Refining a minibinder against a globin-domain protein from Gammaproteobacteria

The most distinctive residue on this patch of the target is an arginine on a helix, which the starting minibinder surrounds with three acids. Around it lies a mixed surface: phenylalanines, methionines and a tryptophan to bury, with polar and charged groups between them. The target is a globin domain-containing protein, and the binder is a small helical protein of 86 residues. No binding was measured here; the structures and the effects of every edit are computed by a prediction model.

Target sequence: MGNADLVFQSFGRSCNNPAFFEDFYDNFMSKSDQIRAMFKQTNMEAQRGLLRGGIMWLVMHARGMPDNKIRALGESHSRKHMNIHPSHYNDWVDALMATLHKHDPEFNDHMESVWRETIRPSIDLIKSMYDQ
Starting binder sequence: SKEEIIEEVKKEIRELVKRAKDGGMSEEQLLAKLIDLVKSFKKSGGSKEDMEEIAELIKKLFIEDGLDPDLLEYFIEYFEWLMKQQ

The arginine is the target's R52, and the binder's E28, D68 and D70 all form salt bridges with it. Binder helix 2 also runs along the target's F8, F11 and G12, with S26 on the loop just before it. Binder helix 4 brings Y74, Y78 and W81 to the target's M56, W57, R63 and M65. Each round below makes one edit to the working design, the best version so far.

The first round tried D36K. D36 sits on binder helix 2, hydrogen-bonded to the target's Q9 but close to the target's D5, which carries the same negative charge. The edit is predicted to leave binding about the same, so the working design stayed as it was. K36 made only slight contact with the target's M1 and Q9, and the binder's L71 lost its contact with M56. Relief from the repulsion may have been offset by the lost hydrogen bond.

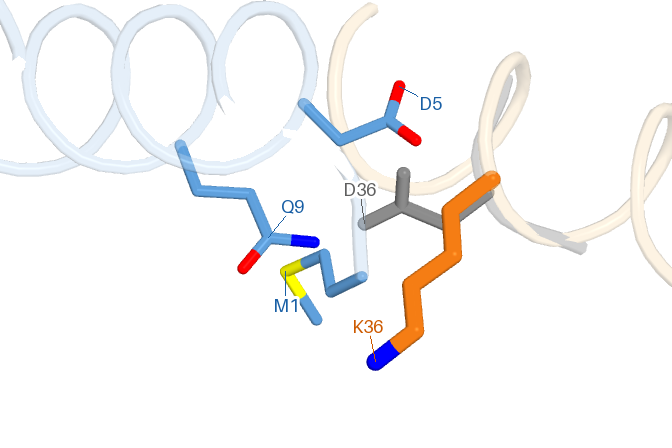
Close-up of D36K with the target's M1, D5 and Q9; the old side chain is gray, the new one orange and the target's residues blue. Throughout, dashed lines are the polar contacts of just the one model drawn; the text follows the consensus of the predictions, so the two can differ.

Next came Q29N, also on helix 2. Q29 lay against the target's G12 and hydrogen-bonded to its N16. Predicted affinity hardly moved, and Q29 was kept. The shorter N29 still touched G12 but lost the bond to N16, while the neighboring A32 gained contact with Q9. That hydrogen bond was probably not worth much to the prediction.

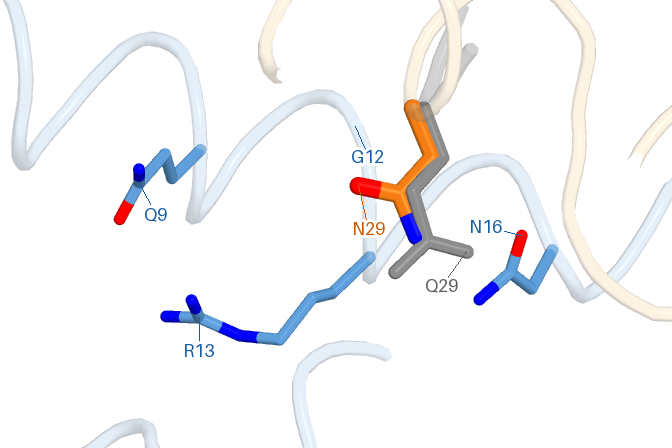
Close-up of Q29N with the target's Q9, G12, R13 and N16.

The third round turned to helix 4 with Y78F, which removes only a hydroxyl. Y78 rested on the target's R63 and M65. The model expects no real change in affinity, and the tyrosine stayed. F78 kept both contacts and added M60, which suggests that the aromatic ring matters more here than the hydroxyl.

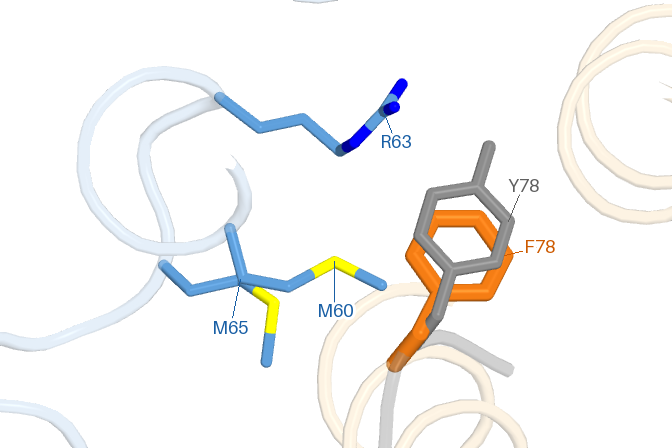
Close-up of Y78F with the target's M60, R63 and M65.

E28V then replaced one of the acids facing R52. Besides its salt bridge, E28 touched the target's F11 and C15. Binding is again predicted to be much the same, so the working design kept E28. V28 held on to F11 and C15 and added G12, but its salt bridge was gone, as were D70's salt bridge with R52 and L71's contact with M56. Nonpolar contact may have made up for the lost charge pairing.

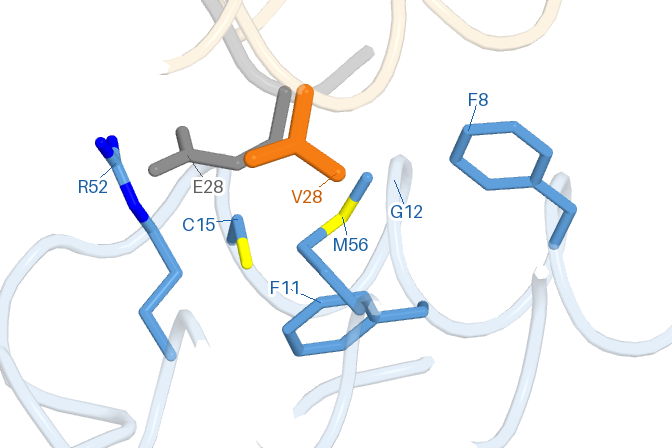
Close-up of E28V with the target's F8, F11, G12, C15, R52 and M56.

In the next round, L31F enlarged a side chain in the middle of helix 2, where L31 met the target's F8 and M56. The edit is predicted to diminish binding, and it was dropped. F31 kept both contacts and even gained M60, though L71 again let go of M56. The contacts alone do not explain the drop; the bulkier ring may simply fit less well.

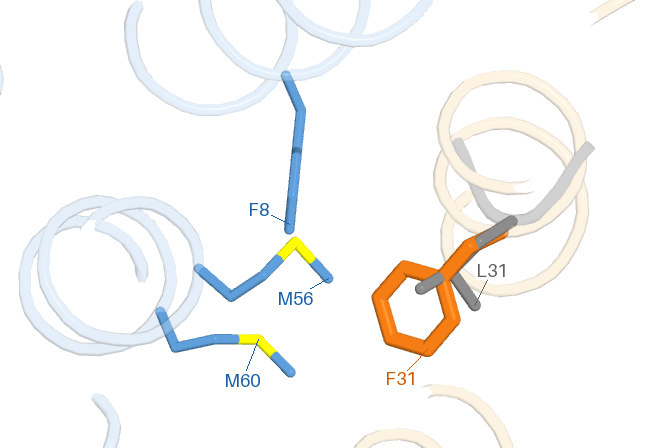
Close-up of L31F with the target's F8, M56 and M60.

S26L moved to the loop. The side chain of S26 hydrogen-bonded to the backbone of the target's G12, its own backbone bonded to N16, and a further hydrogen bond also reached N16. It touched C15 as well. The edit is expected to reduce affinity sharply, so S26 remained. L26 contacted G12, R13 and N16, but all of those hydrogen bonds disappeared. Elsewhere E28 lost F11, D70 lost its salt bridge with R52, and L71 lost M56. A leucine side chain cannot hydrogen-bond, which likely accounts for part of the fall.

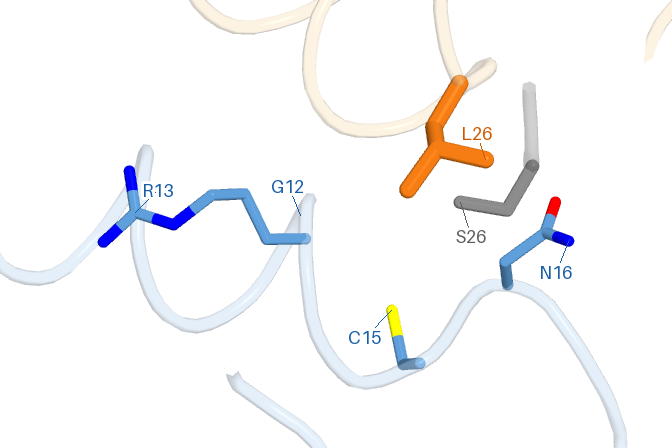
Close-up of S26L with the target's G12, R13, C15 and N16.

The seventh round returned to the leucine that touches F8 and M56, this time with L31P. It is predicted to weaken binding by a large margin, and L31 was retained. P31 still met M56 but no longer F8, and L71 lost M56 too. Proline fits poorly inside a helix, so a disturbed helix 2 is a reasonable inference.

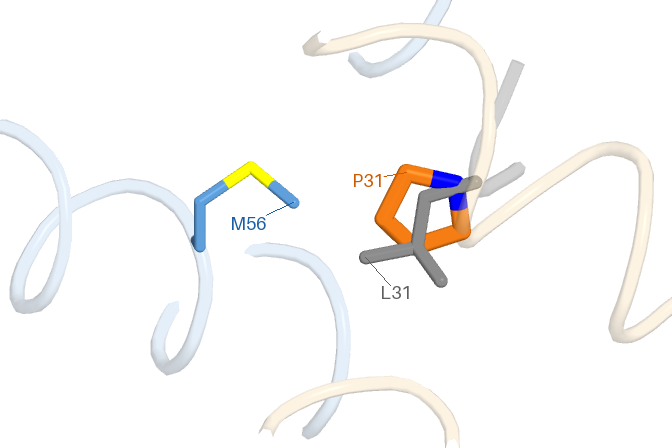
Close-up of L31P with the target's M56, the old binder laid onto the new pose.

M25N changed the loop residue beside S26. M25 had only a marginal contact with the target's N16. Predicted binding was essentially unchanged, and M25 stayed. N25 touched N16 just as lightly, so there was little at this position to gain or lose.

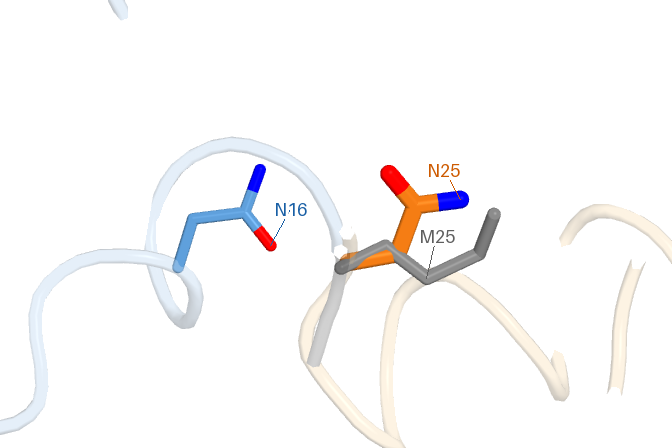
Close-up of M25N with the target's N16.

With A32F, a large ring replaced a small side chain on helix 2. A32 sat against the target's F8. The model predicts a severe loss of affinity, and the alanine was kept. F32 reached F8, F11, G12 and M56, yet S26 lost its hydrogen bond to the backbone of G12, E28 lost F11, and L31 lost F8. The new ring was probably too big for the space and displaced its neighbors.

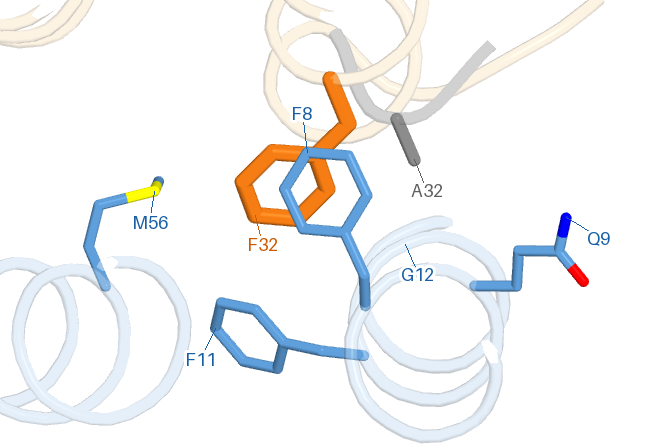
Close-up of A32F with the target's F8, Q9, F11, G12 and M56.

Position 29 came up again with Q29L. As before, the glutamine touched G12 and hydrogen-bonded to N16. This edit is predicted to boost binding, and it was carried forward: the working design now had L29. The leucine rested on G12 and R13 without the bond to N16, and A32 gained contact with Q9. A nonpolar side chain appears to suit this spot better than a polar one.

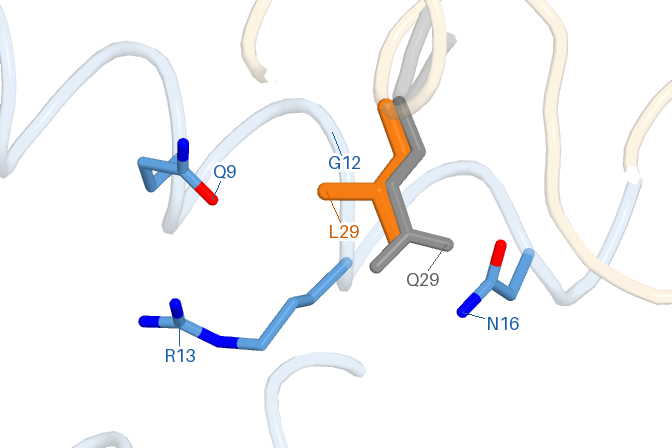
Close-up of Q29L with the target's Q9, G12, R13 and N16.

D36Y, made on top of Q29L, went back to the aspartate near the target's D5 that bonds to Q9. It is expected to enhance affinity further, so Y36 joined L29 in the working design. Y36 lay against M1 and D5. Around it, L29 gained Q9, I35 gained M60 and Y78 gained M65, while S26 lost one hydrogen bond to N16 and W81 lost R63. Replacing a repelled charge with a large, neutral aromatic is the likeliest reason.

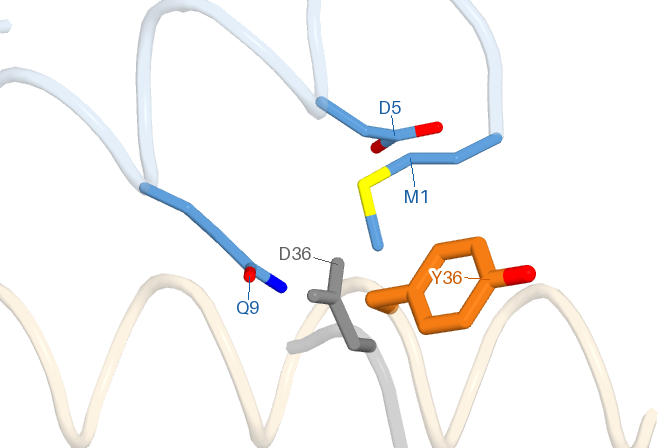
Close-up of D36Y with the target's M1, D5 and Q9.

Attention then shifted to helix 4 with E77R, where E77 touched the target's W57. Binding is predicted to stay level, and E77 was left in place. R77 gave up W57 and came near K69, a like charge, while L71 gained M56. These small shifts may cancel out.

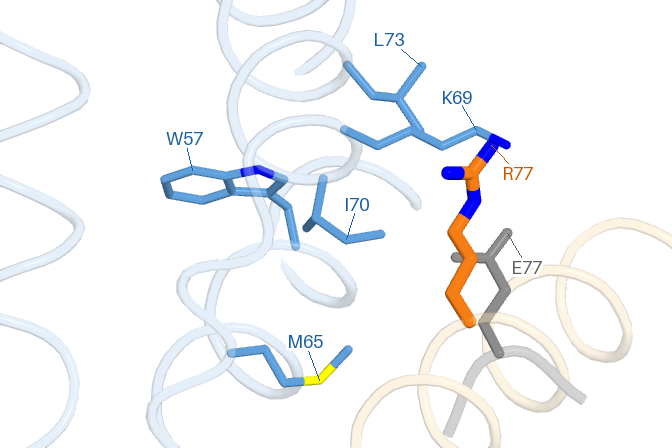
Close-up of E77R with the target's W57, M65, K69, I70 and L73.

Y74F removed another hydroxyl. In the working design Y74 contacted M56 and W57. No meaningful change in affinity is predicted, and Y74 was kept. F74 held both contacts and added M60, so here too the ring seems to do most of the work.

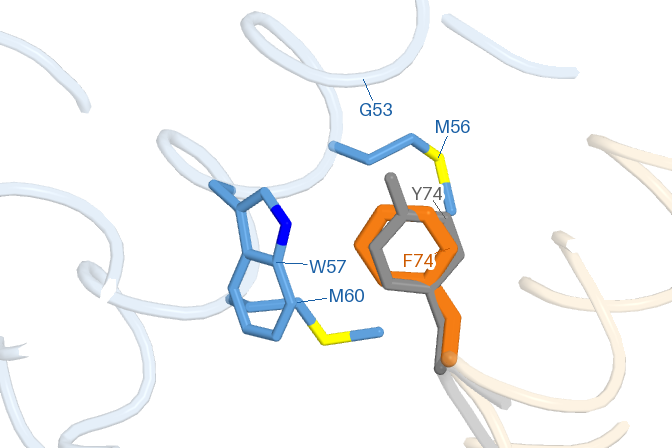
Close-up of Y74F with the target's G53, M56, W57 and M60.

A32P tested the small helix 2 position once more, where A32 now touched both F8 and Q9. The edit is predicted to diminish binding, and it was set aside. P32 kept both contacts, S26 regained a hydrogen bond to N16, and L31 gained M56; only I35's contact with M60 was lost. Contacts do not account for the result, but proline's poor fit within a helix may.

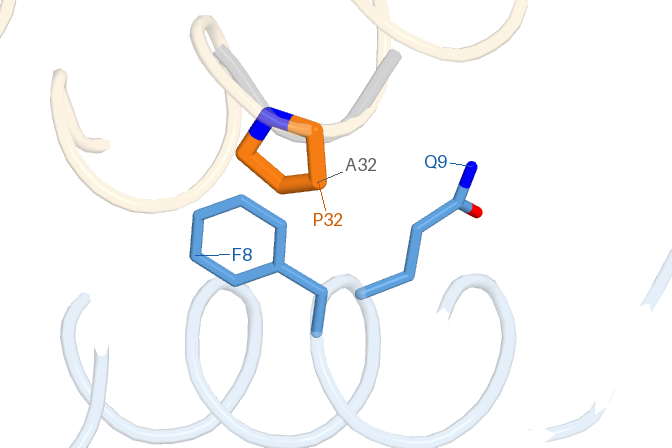
Close-up of A32P with the target's F8 and Q9.

L29I exchanged the new leucine, which touched Q9, G12 and R13, for its isomer. A steep drop in affinity is predicted, and L29 stayed. I29 kept G12 and R13 but lost Q9, and E28 lost F11. Isoleucine branches nearer the backbone, which may suit this spot less well, though the lost contacts look small beside the size of the drop.

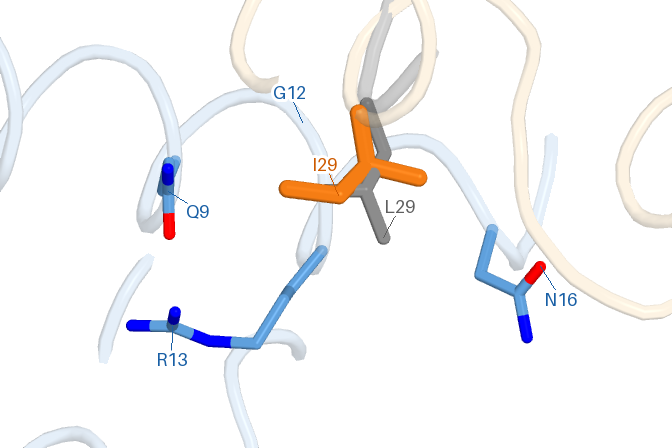
Close-up of L29I with the target's Q9, G12, R13 and N16.

The last round was E77Q, which removed the charge from the residue touching W57. Binding is predicted to be about the same, so E77 remained. Q77 kept the contact with W57, which suggests that the charge itself adds little.

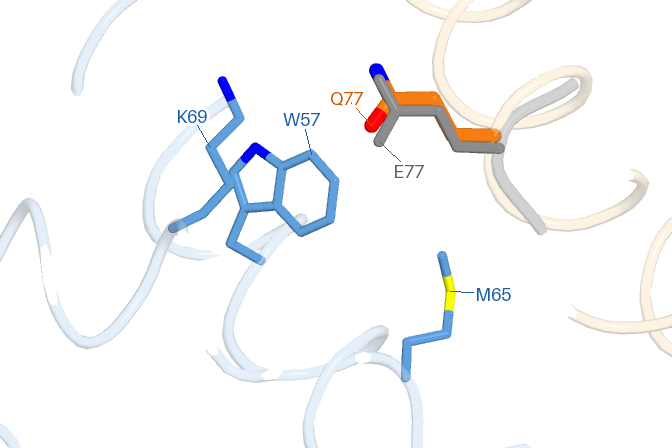
Close-up of E77Q with the target's W57, M65 and K69.

The best design overall is therefore the start with Q29L/D36Y, and it is predicted to bind far better than the starting design.

Final binder sequence: SKEEIIEEVKKEIRELVKRAKDGGMSEELLLAKLIYLVKSFKKSGGSKEDMEEIAELIKKLFIEDGLDPDLLEYFIEYFEWLMKQQ

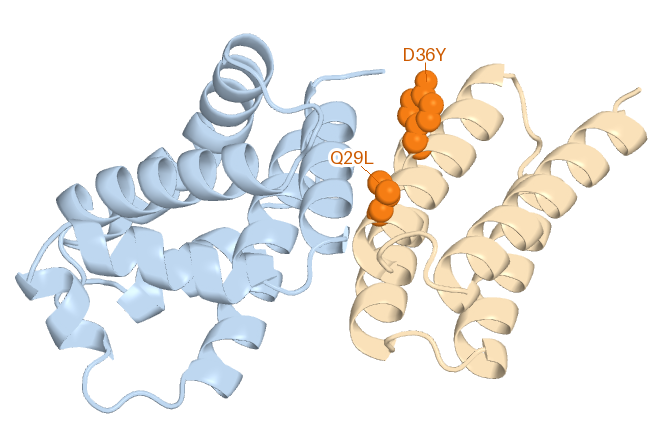
The whole final complex, target pale blue and binder pale orange, with the side chains that differ from the start as orange spheres.

What does this target want from a binder? The predictions favor a helix 2 that is nonpolar where it meets F8, Q9, G12 and R13, and closely fitted. Position 29 favors leucine over glutamine, with asparagine no better than glutamine and isoleucine much worse than leucine. Position 31 favors leucine over phenylalanine or proline. Position 32 favors a small alanine; a large ring or a proline is best avoided. At position 36, near D5, a neutral aromatic is favored over an acid, while lysine brought no gain; the tyrosine was tested only alongside L29.

On the loop, the predictions favor a small hydrogen-bonding residue at position 26, facing G12 and N16, and strongly disfavor leucine. On helix 4, positions 74 and 78 accept either tyrosine or phenylalanine against the methionines, W57 and R63, and position 77 tolerates a change of charge. Around R52, acids are a sensible match, but replacing E28 cost nothing in the prediction, and D68 and D70 were never varied, so their worth remains open. The same is true of K39, which pairs with D5, and of W81, which covers G64, M65 and P66.